Designing a minibinder for a Weissella confusa DUF4767 protein

How does a small helical protein grip a surface made largely of loops, whose polar groups are already well served by water? That is the problem at this site on the DUF4767 domain-containing protein from Weissella confusa, where aspartates, amides, glycines and prolines lie beside a few larger hydrophobic side chains. Every structure and binding effect here is a computed estimate, and none has been measured.

The target sequence: MSEKESVASSVVATPWSTEKRQQLAEFMSNWQTEMGQSYQEYYPGHDFDLYGLMFPSSLTDDGQTLRPTINKQFIDMQWSADGTGNHDYNLVAVYGGDASSNKQDPKLTMYLFTLHNGQPEVLVTQQNQGNPEGRLYLNPTDNQALQVGFDSIINND

The starting 94-residue minibinder: LLEELEAAAEAAVRRGELPRRRFLRRLIRRARRAGLLREFFEMFREKLAKRLRERVEEGKISEETAEFNLRLFERIFREVAREVEREERRRRRR

Computed backbone of the complex, before any changes:
Amino acid sequence: MSEKESVASSVVATPWSTEKRQQLAEFMSNWQTEMGQSYQEYYPGHDFDLYGLMFPSSLTDDGQTLRPTINKQFIDMQWSADGTGNHDYNLVAVYGGDASSNKQDPKLTMYLFTLHNGQPEVLVTQQNQGNPEGRLYLNPTDNQALQVGFDSIINND
Amino acid sequence: LLEELEAAAEAAVRRGELPRRRFLRRLIRRARRAGLLREFFEMFREKLAKRLRERVEEGKISEETAEFNLRLFERIFREVAREVEREERRRRRR
């Protein structure tokens, strides 16, 4: 019997928590070392600078900012500290850094850790300029270890 | 100083990347302290606009894309310039 079953009268089993955030930080610390890369965590009040655009703050900015897309379709994404929300993609963590093994050709990379209908999805972008449609092009990560690591954290037994 | 600022702007424009705010902040501080901020902005903007027009003529981007990226650069530059100005005012009041 898990101690989780003894949760108080305001029982809200949220999909994201301080414990899971710390598990992700530990995972990313090990994963980035294996990848030979360096990433840091970003969150509201502490933005990653992706070629002049600041995240996660730009997700709430109006005007000429780029808005998230997958397969060129705009998606409904917003920051969610506890993984809940009325958005299609609830963004629970942002990691940013340089994915390049060649320091003379840096590749700024941003990973977005999201919950889509409760499903963990890691999205990635290396975008370095704007476009007339105002799109921030995101793709599911091709890195299986990263996706599996996030899956395990969300489904923590 | 202006010659150094021009070389930095030229390098940034040739890569085709939007500049990082750290890059802009460093150069804006130098330009502002030298009384050259307006000249730096106008020079950087002109180089970017010229590079964007070249890419349109080469068929690599549309005029709408060029216009979007120029406006985005102007927005980012203004935001960083305001941040630097606030930093300088706080330092002077001490």

Binder residues Thr65 and Phe68 sit in helix 4, the first against target Pro132 and the second against Gly130 and Asn131. Does a variant with T65E and F68Y retain less affinity than the starting design? Yes, it is predicted to retain far less. No reliable pose emerges, and this variant alone cannot separate the two substitutions.

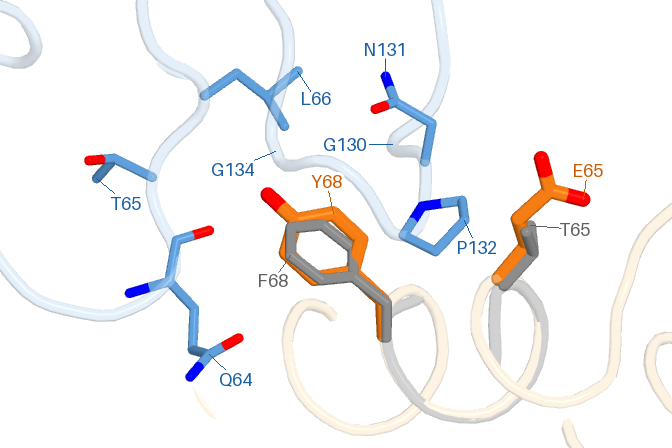
T65E and F68Y overlaid on the earlier pose near target Gly130, Asn131 and Pro132, with old side chains gray, new ones orange and target residues blue. The close-ups each come from a single predicted structure, whose polar contacts are dashed; the discussion ignores those that don't recur across predictions.

Does T65E alone, replacing the threonine that touches target Pro132, leave binding unchanged? No, predicted binding drops sharply, and the binder's placement is again uncertain. Glutamate seems poorly tolerated here in the starting sequence, which remains the current lead.

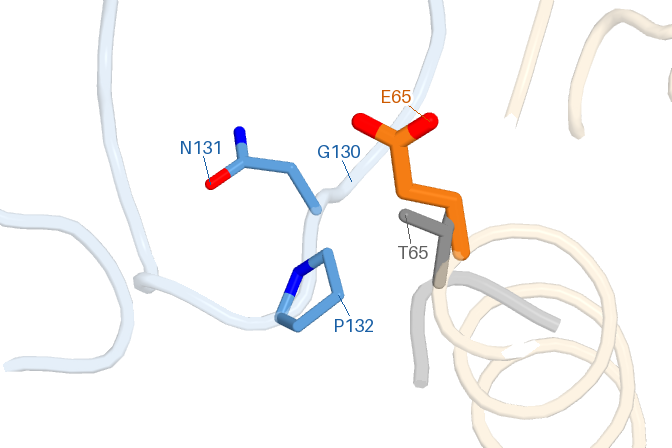
T65E beside target Gly130, Asn131 and Pro132.

The binder's loop residue Glu17 rests on target Tyr51 and Asn128, while Val13 in helix 1 and Glu46 in helix 3 make no lasting contact. Is combining V13T, E17R and E46R an improvement or a regression? A predicted improvement, and it becomes the current lead. Arg17 keeps the packing and adds a salt bridge to target Asp105 and a hydrogen bond to the Pro106 backbone. Elsewhere, binder Arg14 gains a hydrogen bond to target Gln104, Gly16 and Asn69 pick up target Gln129, and Arg21 stops packing against target Asp49. Reversing a charge near an aspartate is a plausible cause, though no substitution is isolated.

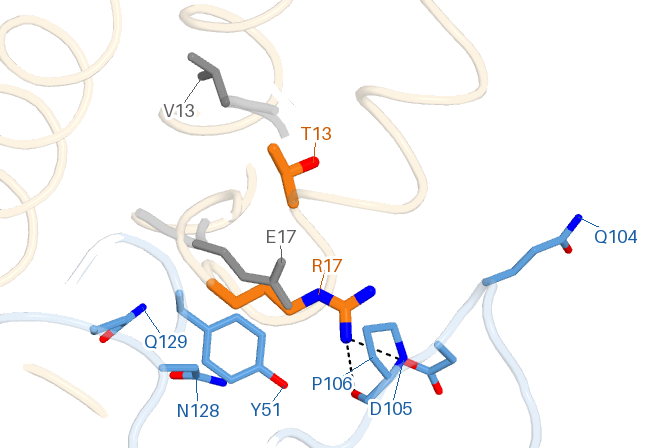
E17R and V13T with target Tyr51, Asp105, Pro106 and Asn128.

In the same binder loop, Leu18 touches target Tyr51 and Gln129 and pairs backbones with Asn128, while Arg20 lies against target Asp49 and Leu108. Do L18A and R20K strengthen the hold? No, modelled binding gets much weaker, with no dependable pose. Both side chains shrink, so lost packing may be responsible.

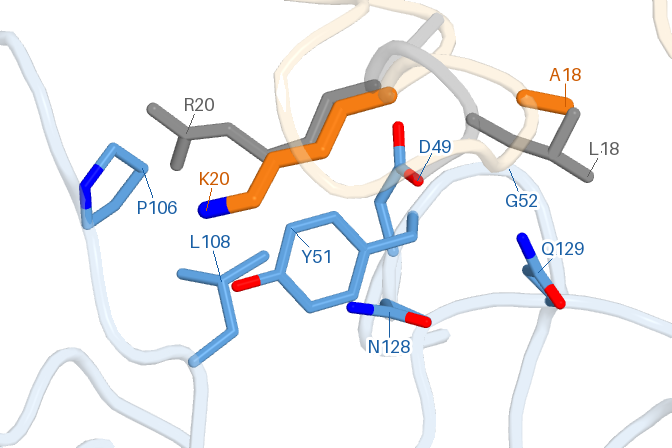
L18A and R20K overlaid on the earlier pose near target Asp49, Tyr51, Leu108 and Asn128.

The binder's loop residue Arg15 forms a salt bridge with target Asp105. In helix 4, Glu64 meets target Pro132 near the like-charged Glu133, and Ile76 meets target Gly52. How does predicted affinity change with R15Y, E64H and I76H? It falls steeply. Losing the salt bridge could matter, but there is no trustworthy pose to help divide the blame.

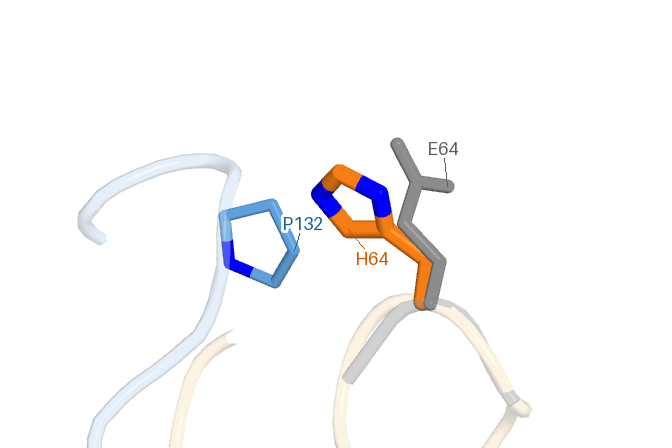
E64H overlaid on the earlier pose beside target Pro132.

Arg21, in binder helix 2, hydrogen-bonds through its backbone to target Asp49, bonds to the Gly52 backbone and leans on Met54. Is R21Y good or bad for binding? Very bad, by prediction, and the binder finds no convincing position. A rigid ring probably cannot reproduce arginine's reach and hydrogen bonding.

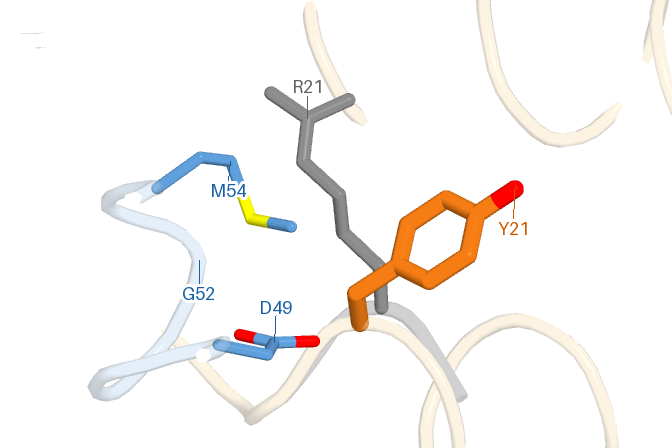
R21Y overlaid on the earlier pose with target Asp49, Gly52 and Met54.

Binder Arg17 engages target Tyr51, Asp105, Pro106 and Asn128, and binder Glu64 touches Pro132. Does the variant with R17S and E64Y retain less affinity than the current lead? Yes, much less is expected, and its pose is unresolved. Serine cannot form the salt bridge, although the bulky tyrosine may also contribute.

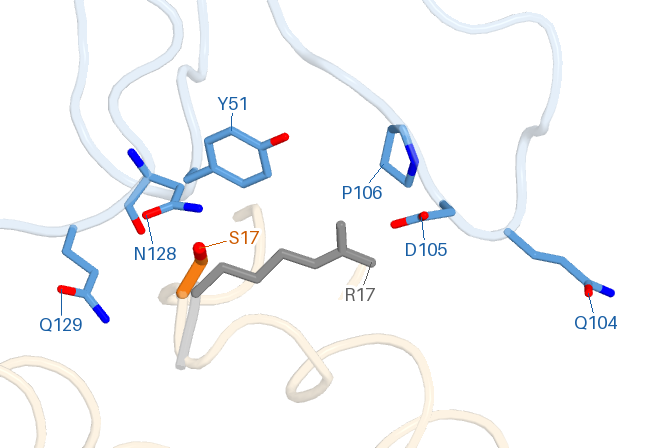
R17S overlaid on the earlier pose with target Tyr51, Asp105, Pro106 and Asn128.

Ile61, in the binder loop before helix 4, only grazes target Gln129. Does I61N leave binding unchanged? No, predicted binding goes up, and the substitution joins the current lead. Asn61 hydrogen-bonds to Gln129, suggesting that an amide suits this polar neighbour better than a hydrocarbon does.

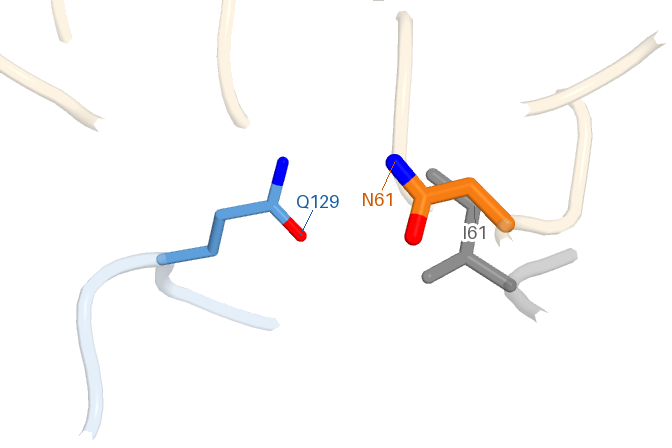
I61N beside target Gln129.

The binder's loop residue Arg14 hydrogen-bonds to the backbone of target Gln104, while Lys47 in helix 3 has no regular partner on the target. Are R14K and K47I together an improvement or a regression? A computed improvement, so both are kept. Lys14 merely brushes target Gln104 and Asp105, and Ile47 makes no lasting contact, so the contacts do not explain the gain.

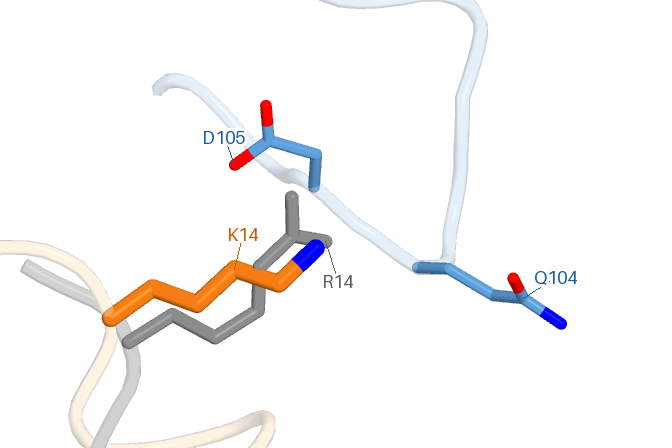
R14K near target Gln104 and Asp105.

Arg22, in binder helix 2, makes only glancing contact with target Asp49. Does R22T strengthen the hold? No, predicted binding stays roughly where it is, and the current lead keeps arginine. Thr22 bonds to Asp49 through its backbone, which probably asks little of the side chain.

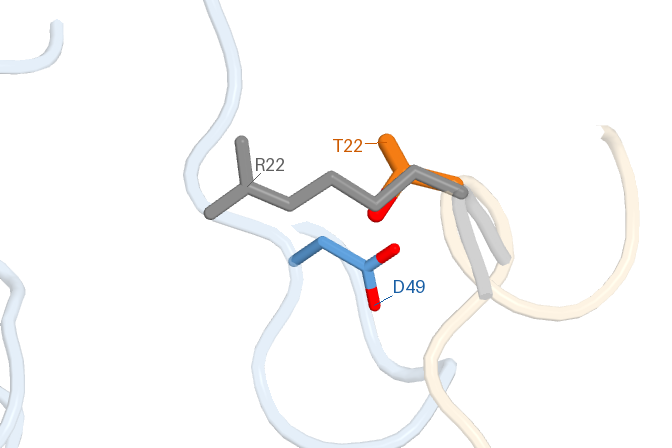
R22T beside target Asp49.

Binder Arg15 pairs with target Asp105, Leu18 contacts target Tyr51 and Asn128, and Leu72 in helix 4 skims target Leu53 and Gly130. What happens to predicted affinity with R15G, L18F and L72T? It falls a long way. Phe18 keeps leucine's contacts and adds Gln129, but Gly15 and Thr72 have no stable contacts. Binder Arg17 also loses its bond to Pro106, and Arg21 lets go of Gly52 and Met54, hinting that the loop and its surroundings shift.

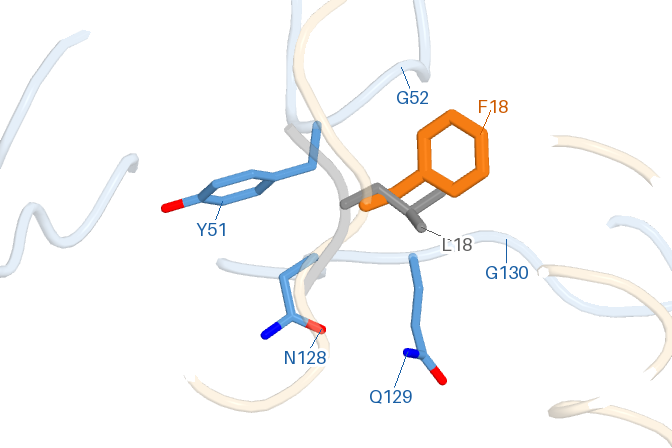
L18F with target Tyr51, Asn128 and Gln129.

Is R21K, which keeps the charge of the binder arginine facing target Asp49, Gly52 and Met54, good or bad for binding? It is predicted to be very bad. Lys21 keeps only the backbone bond to Asp49, and binder Ile76 also parts from Gly52. Positive charge alone appears insufficient without arginine's broad guanidinium group.

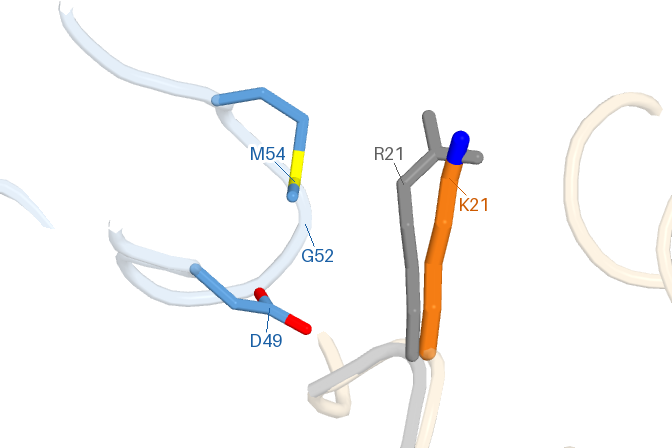
R21K with target Asp49, Gly52 and Met54.

R15K alters the binder's salt bridge partner for target Asp105, and L18V alters its contact with Tyr51 and Asn128. Does this variant retain less affinity than the current lead? Yes, its modelled affinity is lower. Lys15 loses the bridge and sits near the like-charged target Lys107. Val18 hardly reaches Tyr51 and loses the backbone bond, while binder Glu64 leaves Pro132. Either substitution could account for the decline.

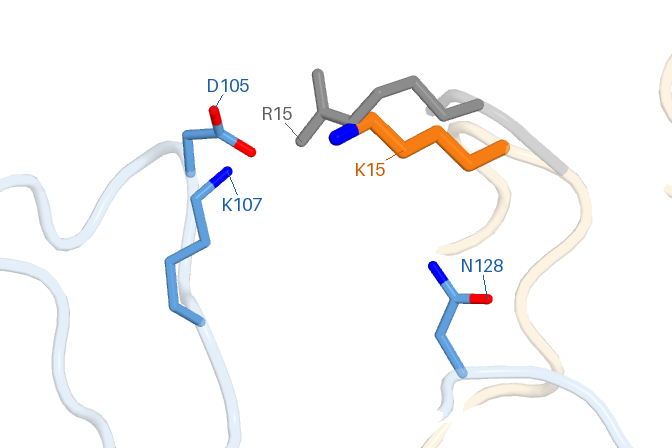
R15K with target Asp105, Lys107 and Asn128.

Asn69, in binder helix 4, nestles against target Gln129 and Gly130 and hydrogen-bonds to the glycine's backbone. Does N69S leave binding unchanged? No, computed binding goes down greatly, leaving no credible pose. Serine is presumably too short to make the same bond.

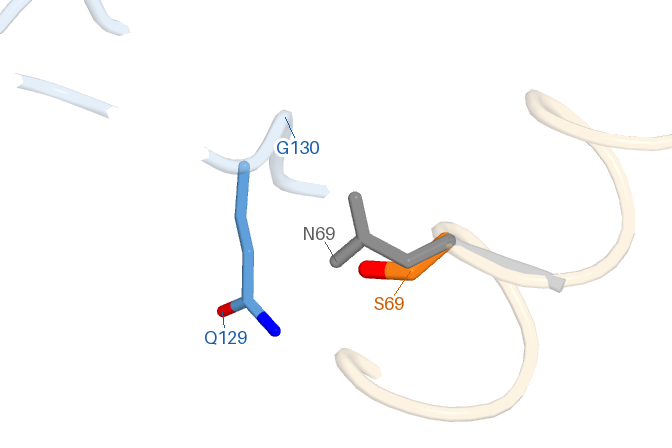
N69S overlaid on the earlier pose beside target Gln129 and Gly130.

R21T puts a short polar side chain where the binder's arginine spans target Asp49, Gly52 and Met54. Is it an improvement or a regression? A large predicted regression. Thr21 keeps the backbone bond and adds a hydrogen bond to Asp49, but misses Gly52 and Met54. Binder Arg20 trades Asp49 for Tyr51, and Ile76 loses Gly52. The new bond apparently cannot make up for the lost reach.

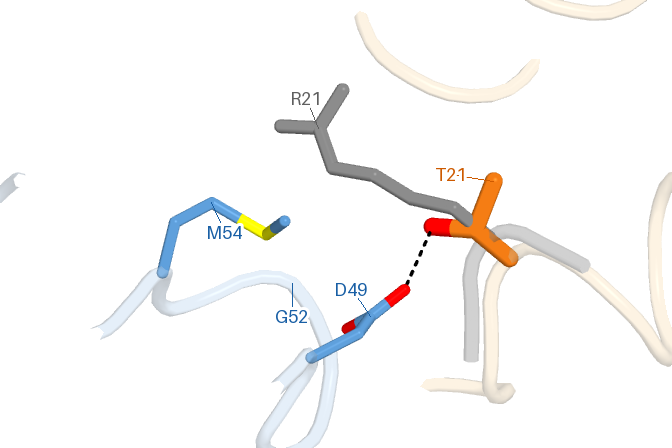
R21T with target Asp49, Gly52 and Met54.

Binder Arg17 bonds to target Asp105 and Pro106 while lying on Tyr51 and Asn128, and Arg55 in helix 3 just reaches target Gln129. Do R17H and R55V tighten the grip? No, it is predicted to be far weaker, with no reliable placement. Histidine is shorter and mostly neutral, so it probably forfeits the salt bridge, though R55V may share responsibility.

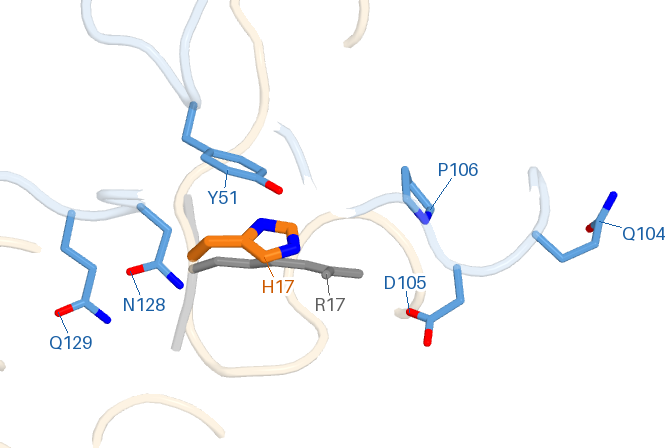
R17H with target Tyr51, Asp105, Pro106 and Asn128.

In the current lead's helix 4, Thr65 lightly touches target Gln129, Gly130 and Pro132, and Ile76 rests on target Gly52. How does predicted affinity respond to T65E with I76H? It rises, and both substitutions are kept. Glu65 grazes Pro132 and His76 still sits against Gly52, so the contacts offer no clear reason. Since T65E alone is very damaging in the starting design, its effect seems to depend on His76, the intervening substitutions, or both.

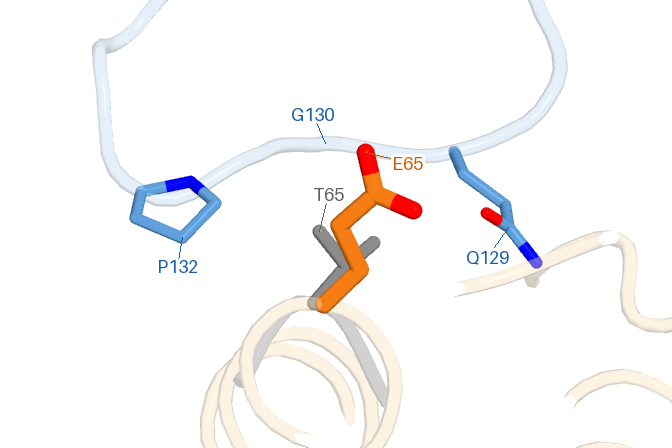
T65E with target Gln129, Gly130 and Pro132.

This variant is the best overall, with a confidently modelled interface and far better predicted binding than the start. It carries V13T, R14K, E17R, E46R, K47I, I61N, T65E and I76H.

Its sequence: LLEELEAAAEAATKRGRLPRRRFLRRLIRRARRAGLLREFFEMFRRILAKRLRERVEEGKNSEEEAEFNLRLFERHFREVAREVEREERRRRRR

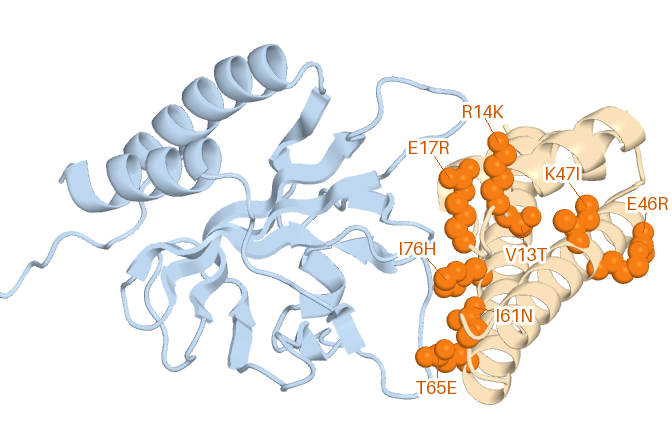
The whole final complex, with the target pale blue, the binder pale orange and side chains that differ from the start as orange spheres.

What, then, does this target want from a binder? The predictions favor an arginine-rich stretch from binder positions 15 to 22, with Arg15 and Arg17 facing target Asp105, Arg20 against Asp49 and Leu108, and leucine at 18, where the backbone pairs with target Asn128. Those preferences come from combined substitutions. The firmest case is binder Arg21, which reaches target Gly52 and Met54, and where tyrosine, lysine and threonine each fare much worse.

Along target Gln129 to Pro132, the predictions favor hydrogen-bonding amides at binder positions 61 and 69, with Glu64 and Phe68 supplying packing and His76 covering target Gly52 farther along the helix. They argue against shortening Asn69, stripping the arginines near Asp105, or assuming that lysine can stand in for an arginine at the heart of the interface. A substitution that is disfavored in one sequence may still be tolerated in another.